# Designing a minibinder against GrdX

A protein surface that mixes hydrophobic and charged side chains poses two problems at once. A binder must fit the nonpolar groups closely enough to exclude water, yet offer partners to the polar groups that lose water in the process. The site considered here, on the GrdX protein of Bacillota, is such a surface, built from helices and a loop.

The target sequence, which may be one domain of the protein: MLPVFFGSQGPNPGEGCGRAKGSDPGVEFLAVTNNPAVKEKYPHLNLVRVEGGVEEVFRRARDLVHQGYRLLTHPLASSLKPGRIPFKTVVLTAAPEQAVDLESLELMAAAAEALAKTRPAWALTIPDQVAADYALVDLSIFESALESLRDAP

The starting design, a helical minibinder of 89 residues: SDEEKAERSLKELREYLSDEHLEEGLRIALEYEGNEEKSVKENAKYLRELLKKLEELGLSEDEAEIIVIRIIAFFIIVKRIMRKARRAQ

Folding the sequences together gives this model.
């Protein structure tokens, strides 16, 4: 039986997409995430919550880039094989810009290519302790990005 | 607690890691604070070197990747502990 559950299409959460609901002073962004650690620690931030895997996170982020949102983080920031990473957070501008950002398109294309190249041939089950470590690493990268955004003029 | 998690993680990791590997893992974890374009490329280089060394020990590619992620998570926890200590003066 083929790995049907890997790479499957998730529901389209279009209603939450692109809405800025941030209440934190000096931080205006949109975060696309499937990471439970991010959702739990920062439930009040402007999150596009994804229920699927990294493929779904990248798809949602790419769709937003095509709508004019600009990437504020590198989608491959962890530098690990994205096909094996269960959790990912991608940060974009809180509102669409006048034109589609070419650098953001290039980054999302590279991320999609890296995901395709590192996707396992069959479904993998990641132990809970390992999944928690992946979640922690992604959370740390996200928190570092937030620090950089708060310090920006 | 973060301290209990770090102690357990260190005990497990020392089954696989030399002092050199632990030093590299700490440097990688410290650079995550930057999260800049340069840091991403340099982190990828060091992760690849760690993966290569673990594979030379006989670990599969999958096993080596898991150990690398656990190294990074361990040093993130250590960094949190150190930050708490600095705030307490």
């Amino acid at each position: 039986m083929l790995p049907v559950f890997f790479g499957s299409q998730g529901p389209n959460p279009g209603e939450g997409c692109g809405r800025a609901k941030g209440s934190d002073p000096g931080v205006e962004f949109l975060a696309v995430t499937n990471n439970p650690a991010v959702k739990e620690k920062y439930p009040h931030l402007n999150l596009v919550r994804v229920e699927g895997g990294v493929e779904e996170v990248f798809r949602r982020a790419r769709d937003l880039v095509h709508q004019g949102y600009r990437l504020l983080t590198h989608p491959l920031a962890s530098s690990l094989k994205p096909g094996r990473i269960p959790f990912k957070t991608v940060v974009l501008t809180a509102a669409p810009e006048q034109a589609v950002d070419l650098e953001s398109l290039e980054l999302m294309a590279a991320a999609a290519e890296a995901l395709a190249k590192t996707r396992p041939a069959w479904a993998l089950t990641i132990p809970d302790q390992v999944a928690a470590d992946y979640a922690l690493v992604d959370l740390s990268i996200f928190e570092s990005a937030l620090e950089s955004l708060r310090d920006a003029p | 607690s973060d301290e209990e998690k770090a102690e357990r993680s260190l005990k497990e990791l020392r089954e696989y890691l030399s002092d050199e590997h632990l030093e590299e893992g700490l440097r990688i974890a410290l650079e995550y604070e930057g999260n800049e374009e340069k840091s991403v490329k340099e982190n990828a280089k060091y992760l690849r070197e760690l993966l290569k060394k673990l594979e030379e020990l006989g670990l599969s590619e999958d096993e080596a990747e898991i150990i690398v992620i656990r190294i990074i998570a361990f040093f993130i926890i250590v960094k949190r502990i150190m930050r708490k200590a600095r705030r307490a003066q």

All structures and outcomes below are computed from models of the interface, and none is measured.

At the start, binder helix 4 supplies most of the contact. Its Ile66, Ile69, Ile72, Ile76 and Ile77 cover a patch that includes target Leu80, Val130, Tyr134, Leu136 and Val137. Salt bridges join binder Glu61 to target Lys81, binder Asp62 and Glu65 to target Arg84, and binder Arg70 to target Asp133. Each mutant is made from, and compared with, the current lead, meaning the best design so far.

## The helices flanking the central patch

The first mutant, E37R, reverses a charge in binder helix 2, and predicted affinity increases. Neither the glutamate nor the arginine holds a steady contact with the target, so direct contacts do not explain the gain. The binder shifts, its Tyr32 gaining a hydrogen bond to target Ser78 while its Glu65 loses the salt bridge to target Arg84. Removing a negative charge from the neighborhood of target Asp151 may help. E37R is carried forward.

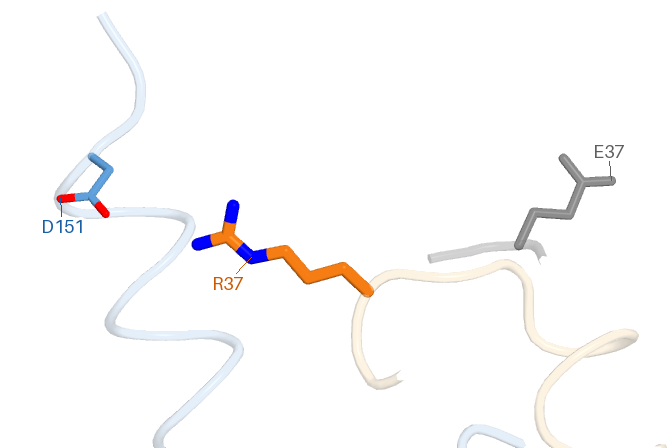
E37R near target Asp151, with the old binder laid onto the new pose; the old side chain is gray, the new one orange and the target residue blue. In every panel, a dashed line is a polar contact in that particular model; only those that persist from model to model count as bonds in the text.

The next mutant combines K5R in helix 1, E36L in helix 2 and R48A in helix 3. It is favored by the calculation. Binder Lys5 has no steady partner, whereas Arg5, whose guanidinium group can donate hydrogen bonds in several directions, bonds to the backbone of target Ala132 and forms a salt bridge with target Asp133. Binder Glu36 only grazes target Ser144, while Leu36 rests against target Met1. Binder residue 48 just brushes target Leu80 in either form. The pose moves again, and the hydrogen bond from binder Tyr32 disappears. The gain cannot be assigned to any one substitution, and all three enter the current lead.

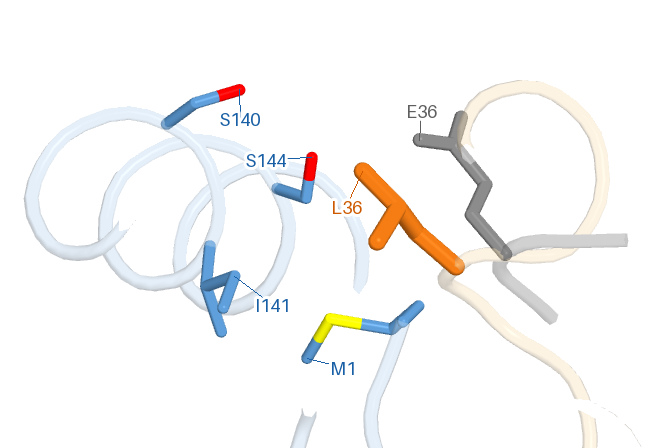
E36L, with target Met1, Ser140, Ile141 and Ser144.

## The surroundings of target Arg84 and Asp133

With R8H in helix 1 and D62R and A73Y in helix 4, computed binding goes down sharply. The model cannot place this mutant with confidence, so any explanation rests on the old contacts. Binder Asp62 pairs with target Arg84, and an arginine would set like charges together. Binder Ala73 lies against target Asp133, where a tyrosine ring may not fit. Binder Arg8 makes only glancing contact with target Gln129. Repulsion and crowding are both plausible causes, and the substitutions are dropped.

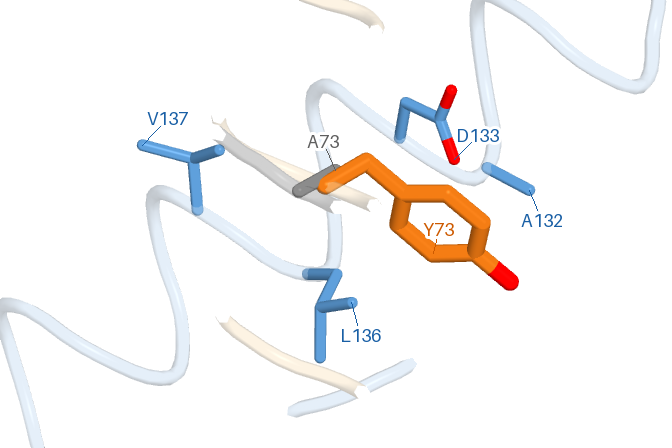
A73Y, with the mutant laid onto the earlier design's pose beside target Ala132, Asp133, Leu136 and Val137.

## Binder helices 2 and 3 and the target loop

N43A trims a polar side chain in helix 3 to a methyl group. By the model, the mutant is more likely to bind. Binder Asn43 hydrogen bonds to the backbone of target Met1, and Ala43 has no lasting contact, but the binder settles differently. Its Leu36 now meets target Ile141, and its Arg37 lies along target Ser144 and forms a salt bridge with target Glu147. Binder Tyr32 and Val40 part from target Ser78 and His74, respectively. One inference is that the old hydrogen bond holds the binder in a less favorable position. N43A joins the current lead.

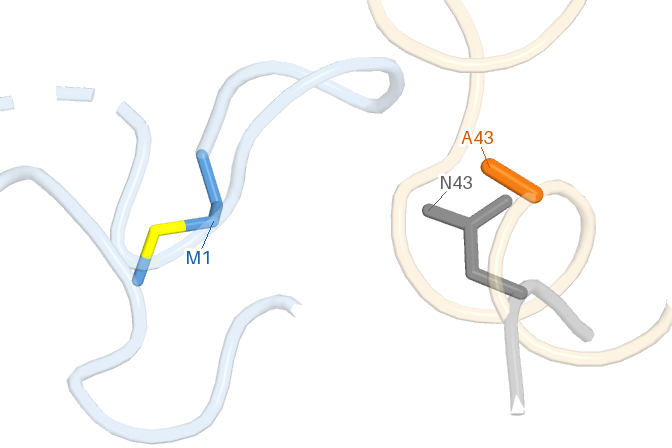
N43A, with target Met1.

E49M, also in helix 3, leaves predicted affinity about the same. Neither the charged glutamate nor the nonpolar methionine engages the target steadily, which probably explains the indifference. The current lead keeps Glu49.

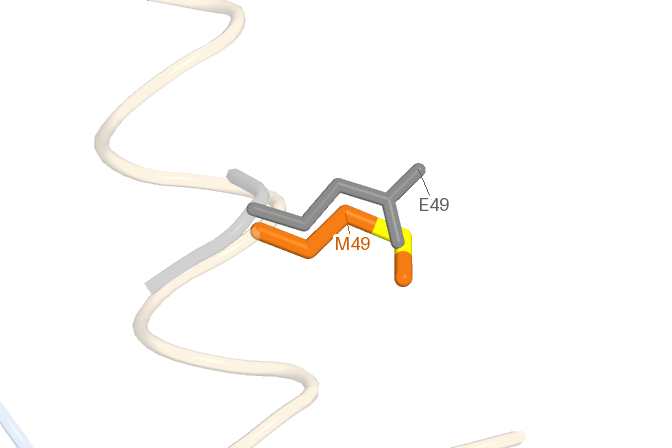
E49M, with no target residue close enough to be drawn.

A44E adds a carboxylate to the same helix, and the calculation shows no clear preference. The backbone of binder residue 44 hydrogen bonds to target Ser79 in both designs. The glutamate also touches target Ala77 and bonds to the backbone of target Ser79, while binder Leu51 loses contact with target Leu80. These changes may cancel, and the substitution is not kept.

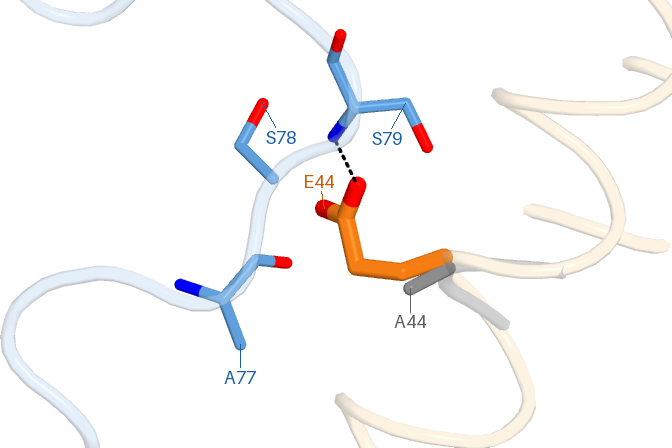
A44E, with target Ala77, Ser78 and Ser79.

## The periphery and the hydrophobic center

G34D replaces a flexible glycine in helix 2 with an acidic residue. Computed binding hardly moves. Neither residue has a stable partner on the target. Elsewhere, binder Arg8 gains contact with target Gln129 as binder Ile66 loses contact with target Val130, apparently an even exchange. Gly34 stays.

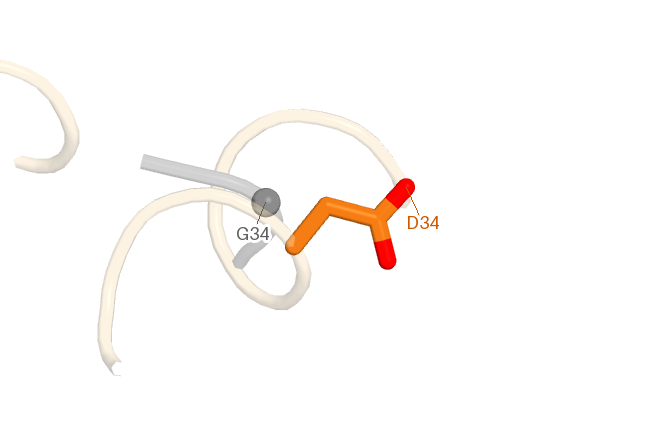
G34D, with no target residue within drawing distance.

A mutant carrying R37E in helix 2, V40E in helix 3 and I69L in helix 4 is disfavored by the calculation. In the current lead, Arg37 forms salt bridges with target Glu147 and Asp151. Glutamate cannot replace them, and only skims target Ser144 and Ser148. Binder residue 40 trades target Ala77 for target His74. Binder Leu69 retains the isoleucine's contacts with target Asp133, Tyr134 and Val137 but misses target Leu80, perhaps because it branches at a different carbon. Binder Arg70 also loses touch with target Val130. Any of these changes could contribute, and the mutant is set aside.

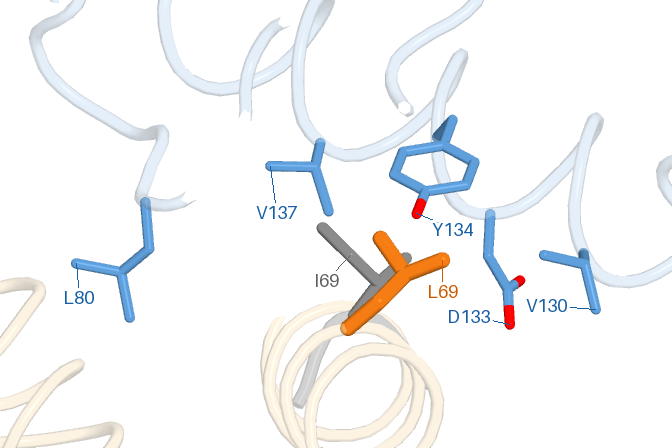
I69L, with target Leu80, Val130, Asp133, Tyr134 and Val137.

K84R exchanges one basic residue for another near the end of binder helix 4, and predicted affinity is essentially unchanged. Neither side chain makes a persistent contact. Binder Leu36 separates from target Ile141 at no evident net cost. The current lead retains Lys84.

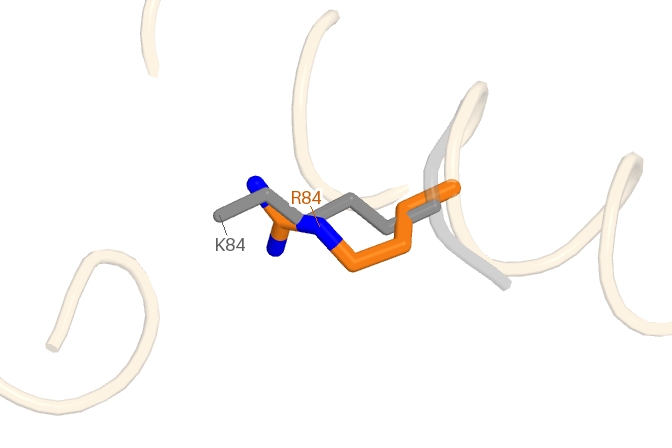
K84R, with the old binder laid onto the new pose and no target residue near enough to be drawn.

## The target helix around Ser144

R37F puts an aromatic ring in binder helix 2. The mutant is about as likely to bind as the current lead, by the model. The salt bridges to target Glu147 and Asp151 are gone, but the phenylalanine lies against target Ile141 and Ser144. Along the target loop, binder Tyr32 and Leu36 gain contacts with Ser78, and the backbone of binder Val40 bonds to Ser79. Meanwhile, binder Leu51 and Glu65 lose their packing against target Leu80, and Glu65 also against target Lys81. Nonpolar contact and new hydrogen bonds seem to offset the losses, so a positive charge is apparently not essential here. Arg37 is retained.

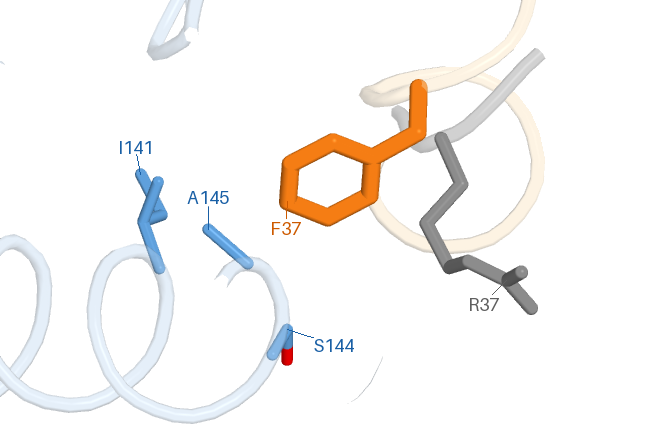
R37F, with the old binder laid onto the new pose beside target Ile141, Ser144 and Ala145.

When R37Y is combined with D62Q and R70W in helix 4, predicted affinity decreases greatly. No reliable pose emerges. All three original residues form salt bridges: binder Arg37 with target Glu147 and Asp151, binder Asp62 with target Arg84, and binder Arg70 with target Asp133. Their replacements are uncharged, and tryptophan is also bulky and rigid. Since phenylalanine is tolerated at position 37, the helix 4 substitutions are the likelier causes, although none of the three is tested alone. The current lead stands.

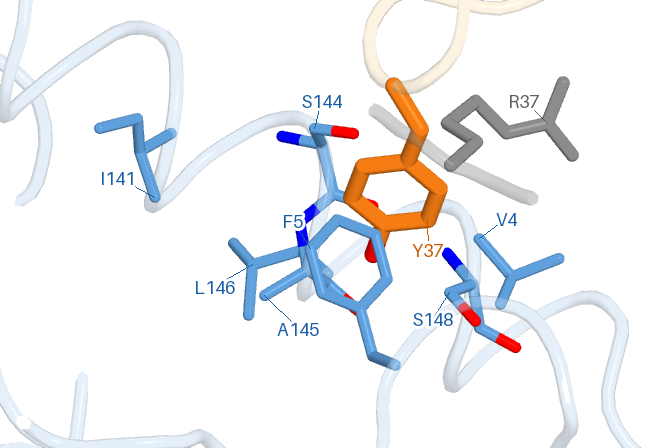
R37Y, with the mutant laid onto the earlier design's pose among target residues including Val4, Phe5, Ile141, Ser144 and Ser148.

## The target loop and the charged margins

L47I and L51V in helix 3, together with I77L in helix 4, leave computed binding roughly level. Binder residue 47 moves from target Ser78 to target Leu80, which the shortened residue 51 no longer reaches. Binder residue 77 stays against target Leu136. As the pose shifts, binder Tyr32 and Arg37 gain hydrogen bonds to target Ser78 and Ser148, respectively, while binder Arg37, Glu65 and Arg70 each give up some packing. Ile47 may be standing in for Leu51. None of the substitutions is carried forward.

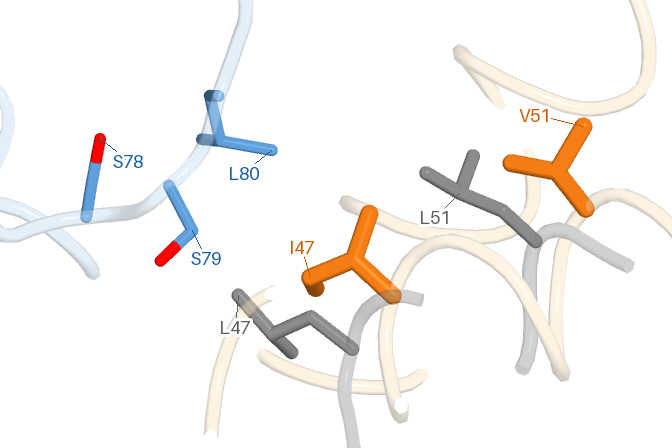
L47I and L51V, with target Ser78, Ser79 and Leu80.

R37S places a small polar residue in helix 2 and is strongly disfavored by the calculation. Serine keeps none of the arginine's contacts with target Ser144, Glu147 and Asp151. The loosening spreads, as binder Leu36, Glu65 and Ile69 lose contact with target Ile141, Leu80 and Val137, respectively. The comparison with R37F is instructive because both remove the salt bridges, but only phenylalanine offers something in return. Position 37 appears to need a side chain that both reaches this target helix and complements it. Serine lacks the length, and glutamate carries the same charge as the nearby acids. Arg37 remains.

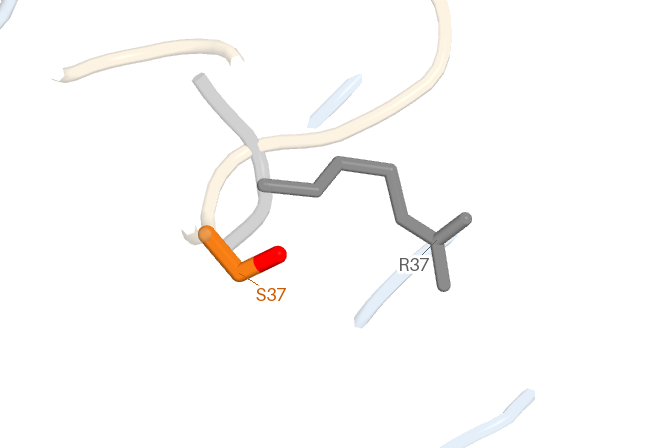
R37S, with the old binder laid onto the new pose and no target residue close enough to be drawn.

E61L swaps an acid for a hydrocarbon in helix 4, and the model finds the mutant much less likely to bind. Leucine still touches target Lys81 but cannot form the glutamate's salt bridge with it. The binder shifts, bringing its Asp62 against target Arg84, while its Leu36 leaves target Ile141 and its Arg37 loses both the contact with target Ser144 and the salt bridge to target Glu147. The charge pair at position 61 may therefore help orient the whole binder. Glu61 is kept.

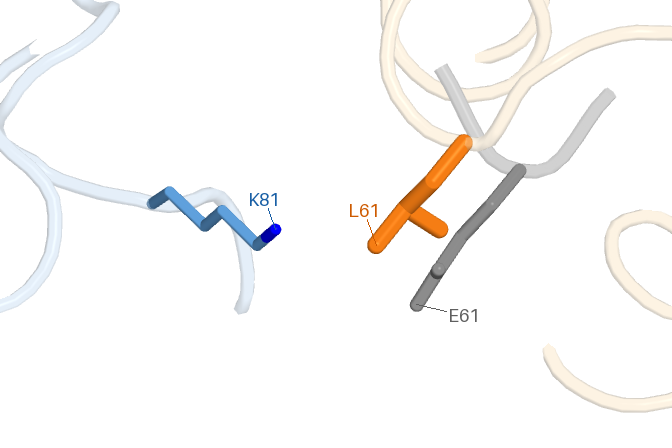
E61L, with the old binder laid onto the new pose beside target Lys81.

V40P introduces proline into helix 3, with little effect on predicted affinity. Binder Val40 sits against target Ala77, whereas the proline has no steady contact, suggesting that this interaction contributes little. The position also lies near the start of its helix, where proline is generally least disruptive. The current lead keeps Val40.

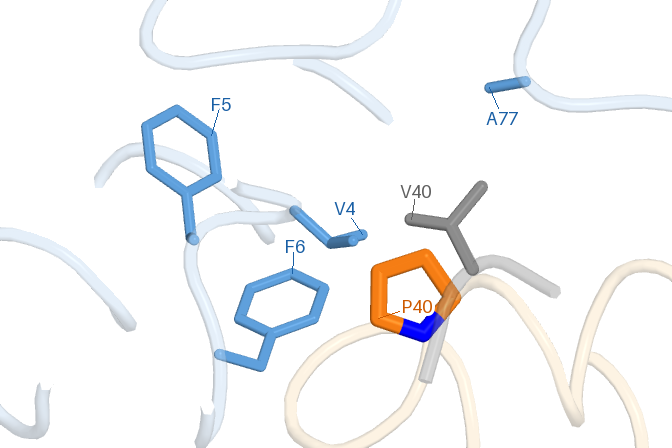
V40P, with target Val4, Phe5, Phe6 and Ala77.

## The interface as a whole

The best design overall carries K5R, E36L, E37R, N43A and R48A. The calculation favors it by a wide margin over the starting design, and its interface is predicted with confidence.

Its sequence: SDEERAERSLKELREYLSDEHLEEGLRIALEYEGNLRKSVKEAAKYLAELLKKLEELGLSEDEAEIIVIRIIAFFIIVKRIMRKARRAQ

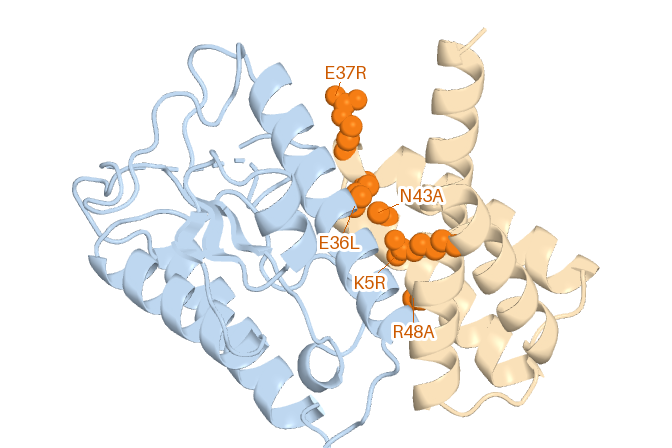
The whole final complex, with the target pale blue, the binder pale orange and the side chains that differ from the start as orange spheres.

The predictions favor a binder with an aliphatic center and complementary charges around it. In the best design, Ile66, Ile69, Ile72, Ile76 and Ile77 cover the target's hydrophobic patch, with a small alanine at position 73. Binder Leu36 meets target Ile141, and binder Ala44, Leu47 and Leu51 line the target loop, where some variation is tolerated.

Among the charges, the predictions favor acids at binder positions 61 and 62, facing target Lys81 and Arg84, and arginines at positions 5 and 70, facing target Asp133. The evidence is direct for Glu61, while that for the others comes from combined substitutions. Binder position 37 is well served by arginine reaching target Glu147 and Asp151, and about equally by phenylalanine against target Ile141. At position 43, alanine is preferred to asparagine.

The calculations argue against serine or glutamate at binder position 37 and against replacing the acid at 61 with leucine. More tentatively, they warn against removing the charges at 62 and 70 or putting a bulky ring at 73.